Minibinder against an Immunity protein 43 domain-containing protein: the mutations one by one

The target is an Immunity protein 43 domain-containing protein from Enterobacterales, possibly one domain of a longer chain. Immunity proteins generally protect bacteria against toxins. The structures and the outcomes below all come from computer predictions; nothing here has been measured.

Target sequence: MKLYSLESQINSGGDVIDISDPKGRISSYFIWSEGNGSFLNFMTPHGVAQKKIRYSDVSELDFLSANIGVPIFSEKAMNEIDDFIPGKLEWYKIIISCEGRDVACNLCKVNRYLSLIDKDKSFFRVLSDGEKILSKAVYKDTFEDDFIIARDVDFKERLVVSQSFVDFCHSKNLKINFDSPV

Starting minibinder, 63 residues: MSREEQLQEALEQLKRFFKTDKNAERPDQSYRERYRQLVDREDRRELQSVYSRFVRKLRLAEQ

Predicted starting complex, target first:
């Protein structure tokens, strides 16, 4: 089963959306499913587009990359993907500031965690405090269960989509790029 | 300095920087500059992972 990473169509030297997460509540909830998300009833997440991102990128593209590992989908893309896999994703409004203007998009919470990483073939980096991070991901070839979109159970920042997710997005002309792992 | 050494230093520097400032919004300029210096997409995903984990640790430390 071939897997892909989500990529934005912005090719401006790695600029991303800077999501404001000073208390870590967004990362903890969306990536690690920590907490219950009740804070989202009292605040709307905000992000700022980095310098070379144009308003047209934010308003017209269907996927945007962020400083944290949480997908940002347009309203169109979020609705189409929900129709494709109904009830499998959660999403919450995010406001993105770009060139003095605001655009509403969706932060997507992927709740499926699977053992995706081939730990024998992957490469890791050990930081000075002993924390182990994934430096080059090699994914397993076979899985017990089919899936459309999932995070890795051990390295939850890593999110992948299946070939059928890619084919669906292409069939709907969604402006999303896909990168083959490795 | 090799690309791998540049990435390792950027990750350690970002992690150390955020440990001394609980408001992650102020350190995001350093993140942006380090991110822009990286060309390889996998290196960028690695830095994104480090940033995600660091921000999560700020929440856990406050509890």
């Amino acid at each position: 089963m071939k897997l892909y990473s989500l990529e934005s169509q912005i090719n401006s030297g790695g600029d991303v959306i800077d999501i404001s997460d000073p208390k870590g509540r967004i990362s903890s909830y969306f990536i690690w499913s920590e907490g219950n998300g009740s804070f989202l009833n009292f605040m709307t997440p905000h992000g700022v587009a980095q310098k070379k991102i144009r308003y047209s990128d934010v308003s017209e593209l269907d996927f945007l990359s962020a400083n944290i590992g949480v997908p940002i989908f347009s309203e169109k893309a979020m609705n189409e993907i929900d129709d494709f896999i109904p009830g499998k994703l959660e999403w919450y409004k995010i406001i993105i500031s770009c060139e003095g203007r605001d655009v509403a998009c969706n932060l997507c919470k992927v709740n499926r965690y699977l053992s995706l990483i081939d730990k024998d073939k992957s490469f890791f980096r050990v930081l000075s405090d002993g924390e182990k991070i994934l430096s080059k991901a090699v994914y397993k070839d076979t899985f017990e269960d089919d899936f459309i979109i999932a995070r890795d159970v051990d390295f939850k920042e890593r999110l992948v989509v299946s070939q059928s997710f890619v084919d669906f997005c292409h069939s709907k002309n969604l402006k999303i790029n896909f990168d083959s792992p490795v | 300095m090799s690309r791998e050494e540049q990435l390792q230093e950027a990750l350690e520097q970002l992690k150390r920087f955020f440990k001394t400032d609980k408001n992650a919004e102020r350190p995001d300029q350093s993140y942006r500059e380090r991110y822009r210096q990286l060309v390889d997409r996998e290196d960028r995903r690695e830095l994104q992972s480090v940033y995600s984990r660091f921000v999560r640790k700020l929440r856990l430390a406050e509890q």

The starting design sits on the target mainly through its second and third helices, while helix 1 has no steady contact. In helix 2, the binder's Tyr31 packs on target Asn67 and hydrogen-bonds to its backbone, Arg32 forms a salt bridge with target Asp18, and Tyr35 rests on target Gly14 and Val16. Helix 3 does most of the work. Its Arg41 and Arg45 face acidic target residues (Glu7 and Asp179), and Glu46 pairs with target Arg125. Gln48 and Ser52 hydrogen-bond to the backbone of the target's 66-69 loop. Farther along, Arg53, Arg56 and Lys57 meet an acidic patch around target Trp32. Each design below carries two mutations made on the current lead, which at first is this starting design.

1. The first design combines p.Gln48Lys and p.Ser52Gly, both in helix 3. It ranks worse than the starting design, which remains the current lead. Gln48 hydrogen-bonds to the backbone of target Ala66 and Ile68, while Ser52 touches target Trp32 and Ile68 and hydrogen-bonds to the backbone of Gly69. The model can't place the variant reliably, so its new contacts are unknown. A likely factor is that glycine has no side chain with which to replace serine's hydrogen bond.

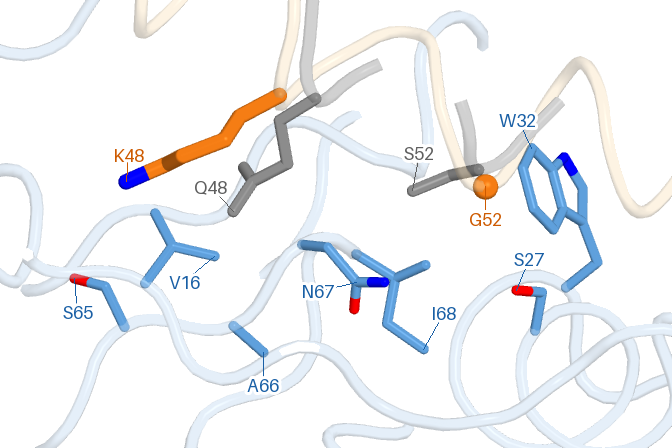
p.Gln48Lys and p.Ser52Gly near target Trp32, Ala66, Asn67 and Ile68, with the old side chains gray, the new ones orange and the target's residues blue. Each close-up shows one of several predicted models, with close polar atoms joined by dashes; the text goes by what most predictions agree on, which may be fewer bonds.

2. Next come p.Leu7Tyr in helix 1 and p.Tyr51Ser in helix 3. The pair is predicted to be strongly deleterious, and the lead doesn't change. Leu7 has no steady target contact to lose, but Tyr51 lies against target Asn67 and Ile68. Serine is much smaller and has no ring, so lost packing probably contributes. With no dependable pose for the variant, the effect of Tyr7 can't be separated out.

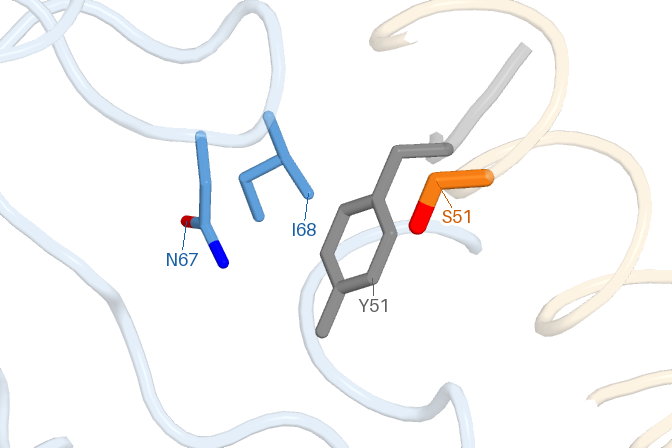
p.Tyr51Ser beside target Asn67 and Ile68.

3. This design pairs p.Tyr35Ile in helix 2 with p.Glu46Asp in helix 3. By the model it is far less likely to bind, and the starting design is kept. Tyr35 packs on target Gly14 and Val16; Glu46 forms a salt bridge with target Arg125 and also packs on Ile133 and Ser135. Aspartate keeps the negative charge but is shorter, so it may not reach all three partners. The variant's own contacts are too uncertain to confirm this or to divide the blame.

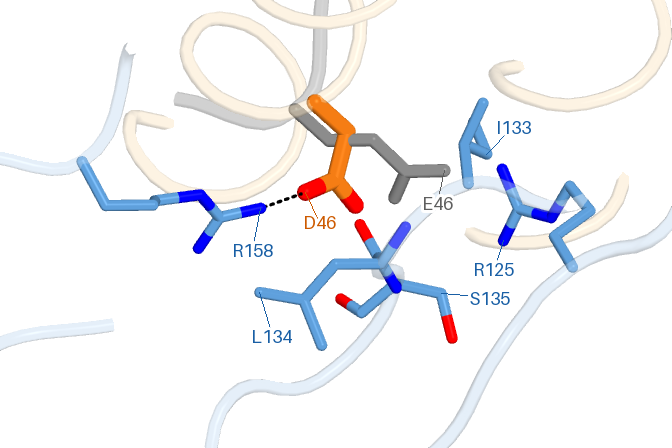
p.Glu46Asp near target Arg125, Ile133 and Ser135.

4. Two arginines of helix 3 are replaced here, by p.Arg53His and p.Arg59Glu. The modelled interface deteriorates, so the lead stays as it was. Arg53 packs on target Trp32 and Ile133 and forms salt bridges with Glu131 and Glu157, while Arg59 lies over target Gly24, Arg25 and Ser28. Histidine is shorter and usually carries little positive charge, which plausibly weakens the pairing with the two glutamates. No reliable arrangement is available for either new residue.

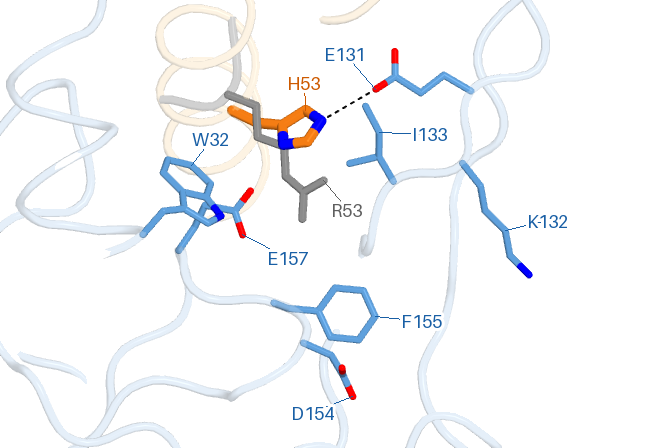
p.Arg53His among target Trp32, Glu131, Ile133 and Glu157.

5. Both mutations now fall in helix 1: p.Glu12Asp and p.Phe17Gln. This design ranks far worse, and the starting sequence is carried forward again. Neither original residue has a steady contact with the target, and the variant's pose isn't trustworthy, so the contacts don't explain the result. One possibility is that swapping a greasy phenylalanine for polar glutamine disturbs the binder itself.

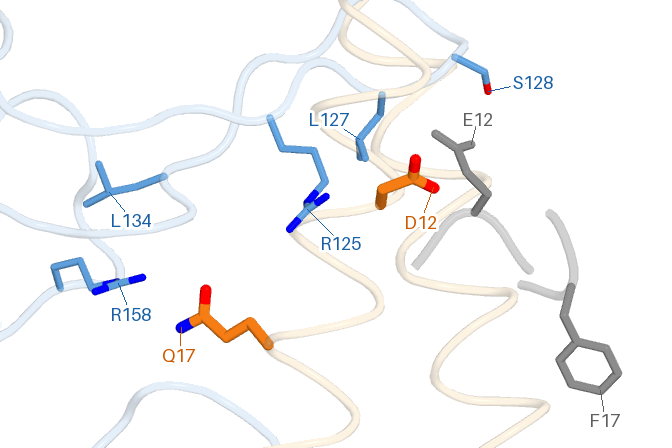
p.Glu12Asp and p.Phe17Gln laid onto the earlier design's pose, with target Arg125, Leu127 and Ser128 among the residues drawn.

6. Here p.Arg32Ser in helix 2 joins p.Arg41Asn in helix 3. The combination is predicted to be neutral, ranking about level with the lead, and it isn't carried forward. Arg32 had a salt bridge with target Asp18 and packed on Gln50; Ser32 hydrogen-bonds to both. Arg41 had a salt bridge with target Asp179, and Asn41 hydrogen-bonds to it instead. The binder's Arg56 also gains packing on target Ser28. Polar contacts that survive the loss of charge may be why so little changes.

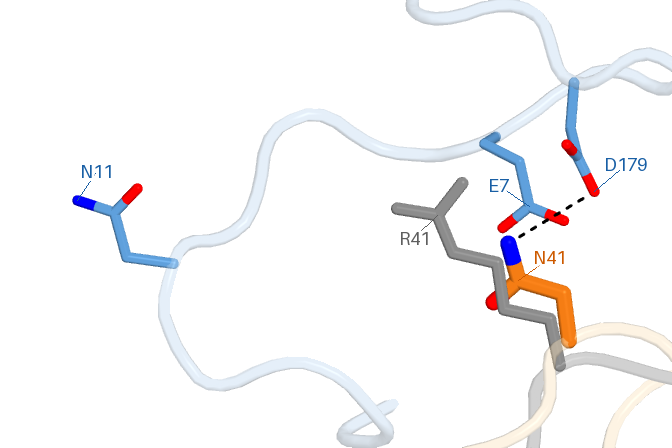
p.Arg41Asn facing target Asp179, with Glu7 and Asn11 nearby.

7. p.Glu46Asp returns, this time with p.Lys57Ser, also in helix 3. The design is less likely to bind, by the model, and the lead holds. Glu46 has the same partners as before, target Arg125, Ile133 and Ser135. Lys57 forms salt bridges with target Asp129 and Glu131, and serine has no charge to offer them, a probable cost. Since the new side chains have no dependable placement, the two changes can't be weighed separately.

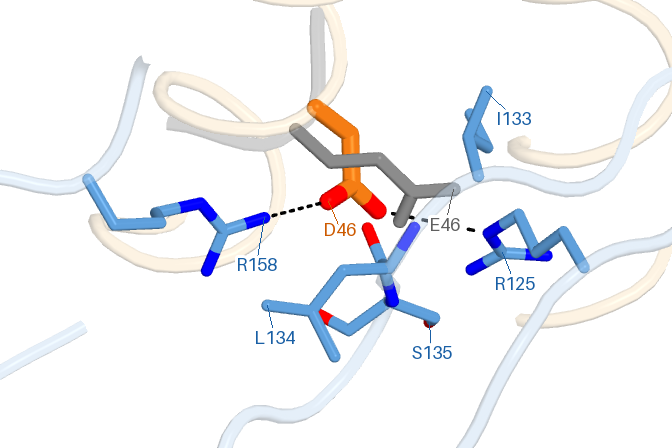
p.Glu46Asp near target Arg125, Ile133 and Ser135, in the design that also carries p.Lys57Ser.

8. The next pair is p.Lys15Met in helix 1 and p.Arg45Tyr in helix 3. It ranks worse, leaving the starting design in front. Lys15 has no steady target contact at this stage, whereas Arg45 forms salt bridges with target Glu7 and Asp179. Tyrosine is normally uncharged, so losing the attraction to those two acids is a reasonable suspect. What Tyr45 does instead can't be read from the model.

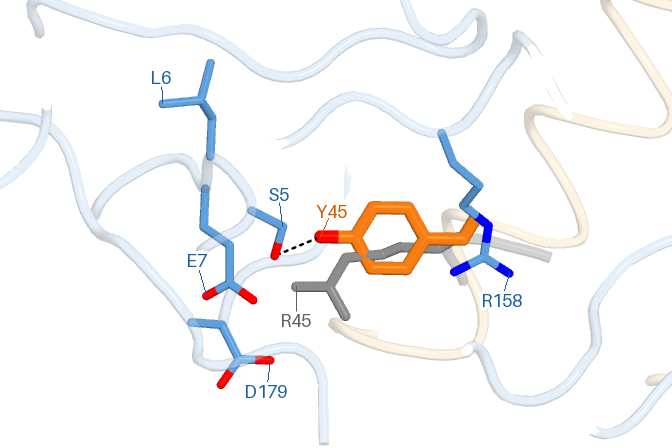
p.Arg45Tyr near target Glu7, Arg158 and Asp179.

9. p.Arg41Gln and p.Glu46Lys both change charge in helix 3. Together they are predicted to be highly deleterious, and they are dropped. Gln41 gives up the positive charge that Arg41 sets against target Asp179. Lys46 goes further, placing a positive charge where Glu46 had paired with target Arg125. Like charges repel, so that reversal probably hurts, though the variant has no reliable pose and p.Glu46Lys isn't tested alone.

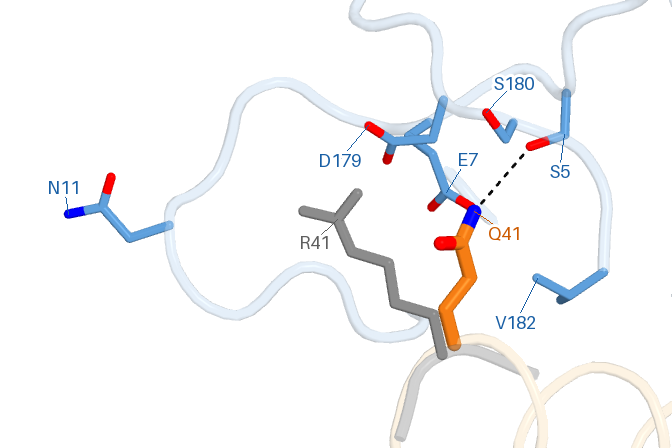
p.Arg41Gln near target Glu7, Asp179, Ser180 and Val182.

10. Near the start of helix 3, this design has p.Glu42Pro and p.Arg44Asp. The modelled interface gets worse, and the current lead is unchanged. Glu42 hydrogen-bonds to the backbone of target Ala137 and forms a salt bridge with Arg158; Arg44 hydrogen-bonds to the backbone of target Gly13. Proline can offer neither the charge nor the side-chain hydrogen bond of glutamate, which may account for part of the drop. The share due to Asp44 remains open, as the new contacts are unresolved.

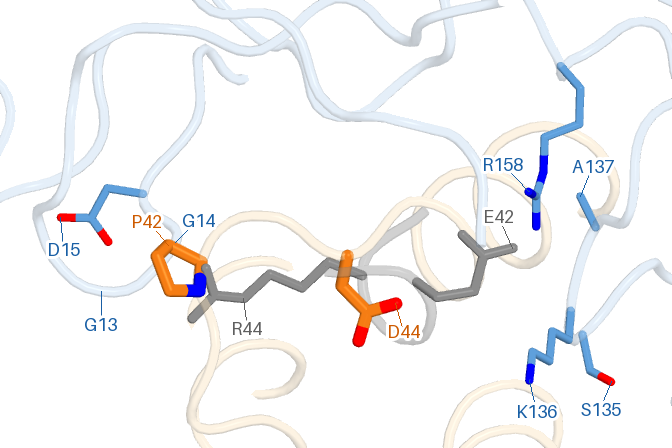
p.Glu42Pro and p.Arg44Asp laid onto the earlier design's pose, near target Gly13, Ala137 and Arg158.

11. p.Glu42Pro is tried again, now beside p.Arg41Tyr. Once more the design ranks worse, and the starting sequence goes forward. Tyr41 replaces an arginine that packs on target Asp179 and forms a salt bridge with it, while Pro42 again removes glutamate's links to target Ala137 and Arg158. The loss of two charged side chains facing opposite charges is a plausible cause. The prediction gives no firm position for either replacement.

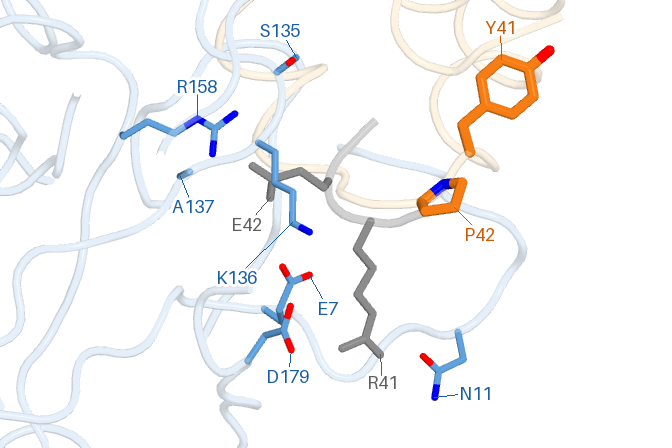
p.Arg41Tyr and p.Glu42Pro laid onto the earlier design's pose, near target Ala137, Arg158 and Asp179.

12. This design brings p.Asp28Met in helix 2 and p.Arg56Phe in helix 3. It ranks far better and becomes the current lead. Asp28 only grazed target Asp18, and Met28 only grazes target Asn67. Arg56 packed on target Trp32 and had a salt bridge with Glu34; Phe56 gives up that charge pairing and packs on Trp32 and Ser28. An aromatic, nonpolar ring probably suits Trp32 well. Elsewhere, the binder's Leu11 now packs on target Ile133 and Lys19 pairs with Asp129, although Arg53 and Lys57 each lose a salt bridge. The gain belongs to the pair, as neither mutation is tested alone.

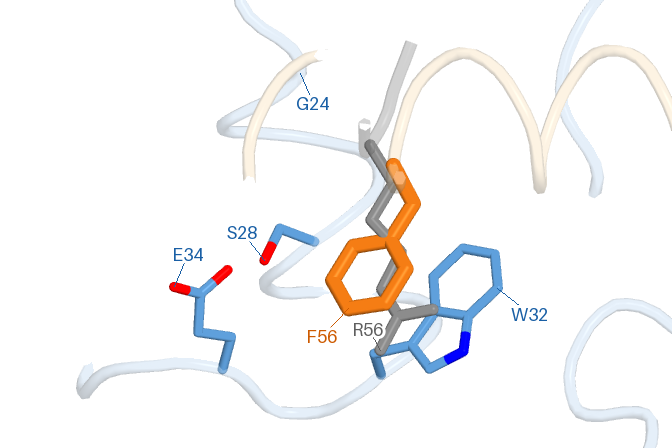
p.Arg56Phe against target Trp32, with Ser28 and Glu34 nearby.

13. On the new lead, p.Glu12Asp comes back, accompanied by p.Ala24Ile in helix 2. The pair is predicted to be beneficial and is carried forward. In this lead Glu12 does meet the target, packing on Leu127 and Ser128 and hydrogen-bonding to Ser128's side chain and backbone. Asp12 keeps both hydrogen bonds but loses the packing on Leu127. Ala24 touched only target Pro22, whereas Ile24 reaches Pro22 and Lys23; its larger nonpolar surface may help. The binder's Phe54 also gains packing on target Glu131, while Tyr51 loses its contacts with Asn67 and Ile68.

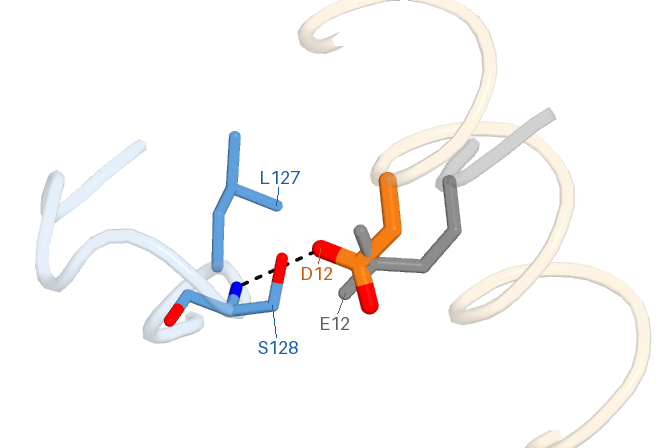
p.Glu12Asp beside target Leu127 and Ser128.

14. Two conservative-looking mutations in helix 3 follow, p.Gln48Asn and p.Phe56Tyr. The design is much less likely to bind, by the model, and the previous lead is retained. Gln48 hydrogen-bonds to the backbone of target Ala66 and Asn67 and packs on Ile68. Asn48 hydrogen-bonds to target Asp15 instead and packs on Asn67, perhaps because its side chain is shorter. Tyr56 still packs on target Trp32 and adds Ser28 and Glu34, so its contacts show no obvious fault. In helix 2, Tyr31 loses its hydrogen bond to Asn67 and Tyr35 its packing on Val16.

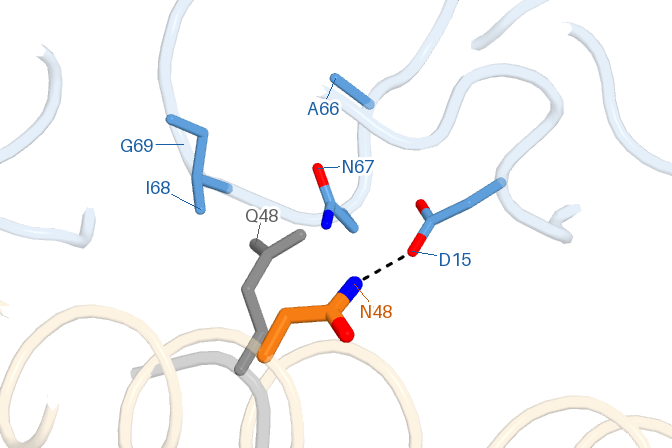
p.Gln48Asn near target Asp15, Ala66, Asn67 and Ile68.

15. The last design combines p.Phe54Tyr and p.Phe56Ala, again in helix 3. It ranks far worse and isn't kept. Phe54 packs on target Glu131, and Tyr54 hydrogen-bonds to that residue. Ala56 still touches target Trp32, but it is small and has no ring, so it probably covers much less of the tryptophan. The binder's Leu11 gains packing on target Leu127, which evidently doesn't compensate. The separate effect of Tyr54 is unknown.

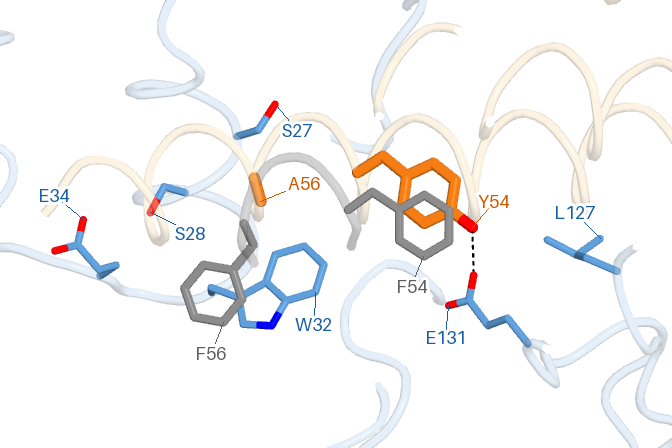
p.Phe56Ala and p.Phe54Tyr near target Trp32, Glu34 and Glu131.

The best design overall is therefore the one from paragraph 13, which differs from the start by p.Glu12Asp, p.Ala24Ile, p.Asp28Met and p.Arg56Phe. It ranks far better than the starting design, and its predicted pose is confident.

Final sequence: MSREEQLQEALDQLKRFFKTDKNIERPMQSYRERYRQLVDREDRRELQSVYSRFVFKLRLAEQ

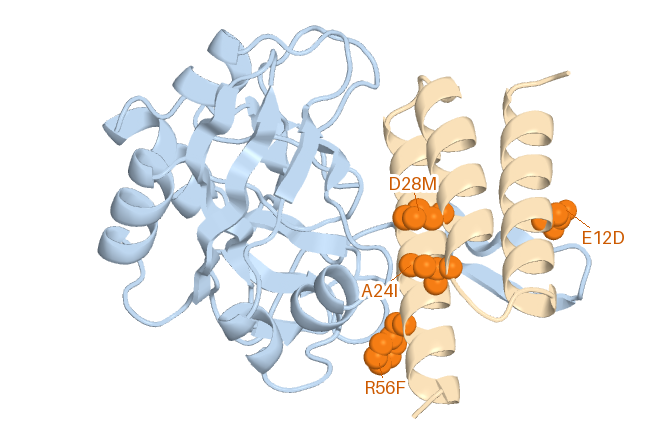
The whole final complex, target pale blue and binder pale orange, with the side chains that differ from the start as orange spheres.

What does this target want from a binder? The predictions favor an aromatic, nonpolar residue at position 56, over target Trp32. Phenylalanine is in the best design, while designs with tyrosine or alanine there fall well behind, each alongside a second mutation. At position 24, a larger nonpolar side chain against target Pro22 and Lys23 looks favorable, but it arrived together with Asp12. Asp12 itself is context-dependent: it sits in a poor design with Gln17 and in the best one with Ile24, where it hydrogen-bonds to target Ser128.

Around these contacts, the predictions favor matching charge. Arg41 and Arg45 suit the acidic side chains of target Glu7 and Asp179, though asparagine at 41 was tolerated in a neutral pair. Glu46 suits target Arg125; both aspartate designs and the lysine design rank worse. Arg53 and Lys57 fit the acidic stretch formed by target Glu131 and Glu157.

Gln48 appears to suit the exposed backbone at target Ala66 and Asn67, since the lysine and asparagine designs both lose ground. Tyr31 offers that loop packing and a hydrogen bond, but it was never varied. Tyr51 is less clear: its serine design does badly, yet the best design lacks its earlier loop contacts.

The predictions advise against proline at 42, reversed charge at 46 and a small residue at 56. Because every design changed two positions at once, these are leads to test singly, not settled rules.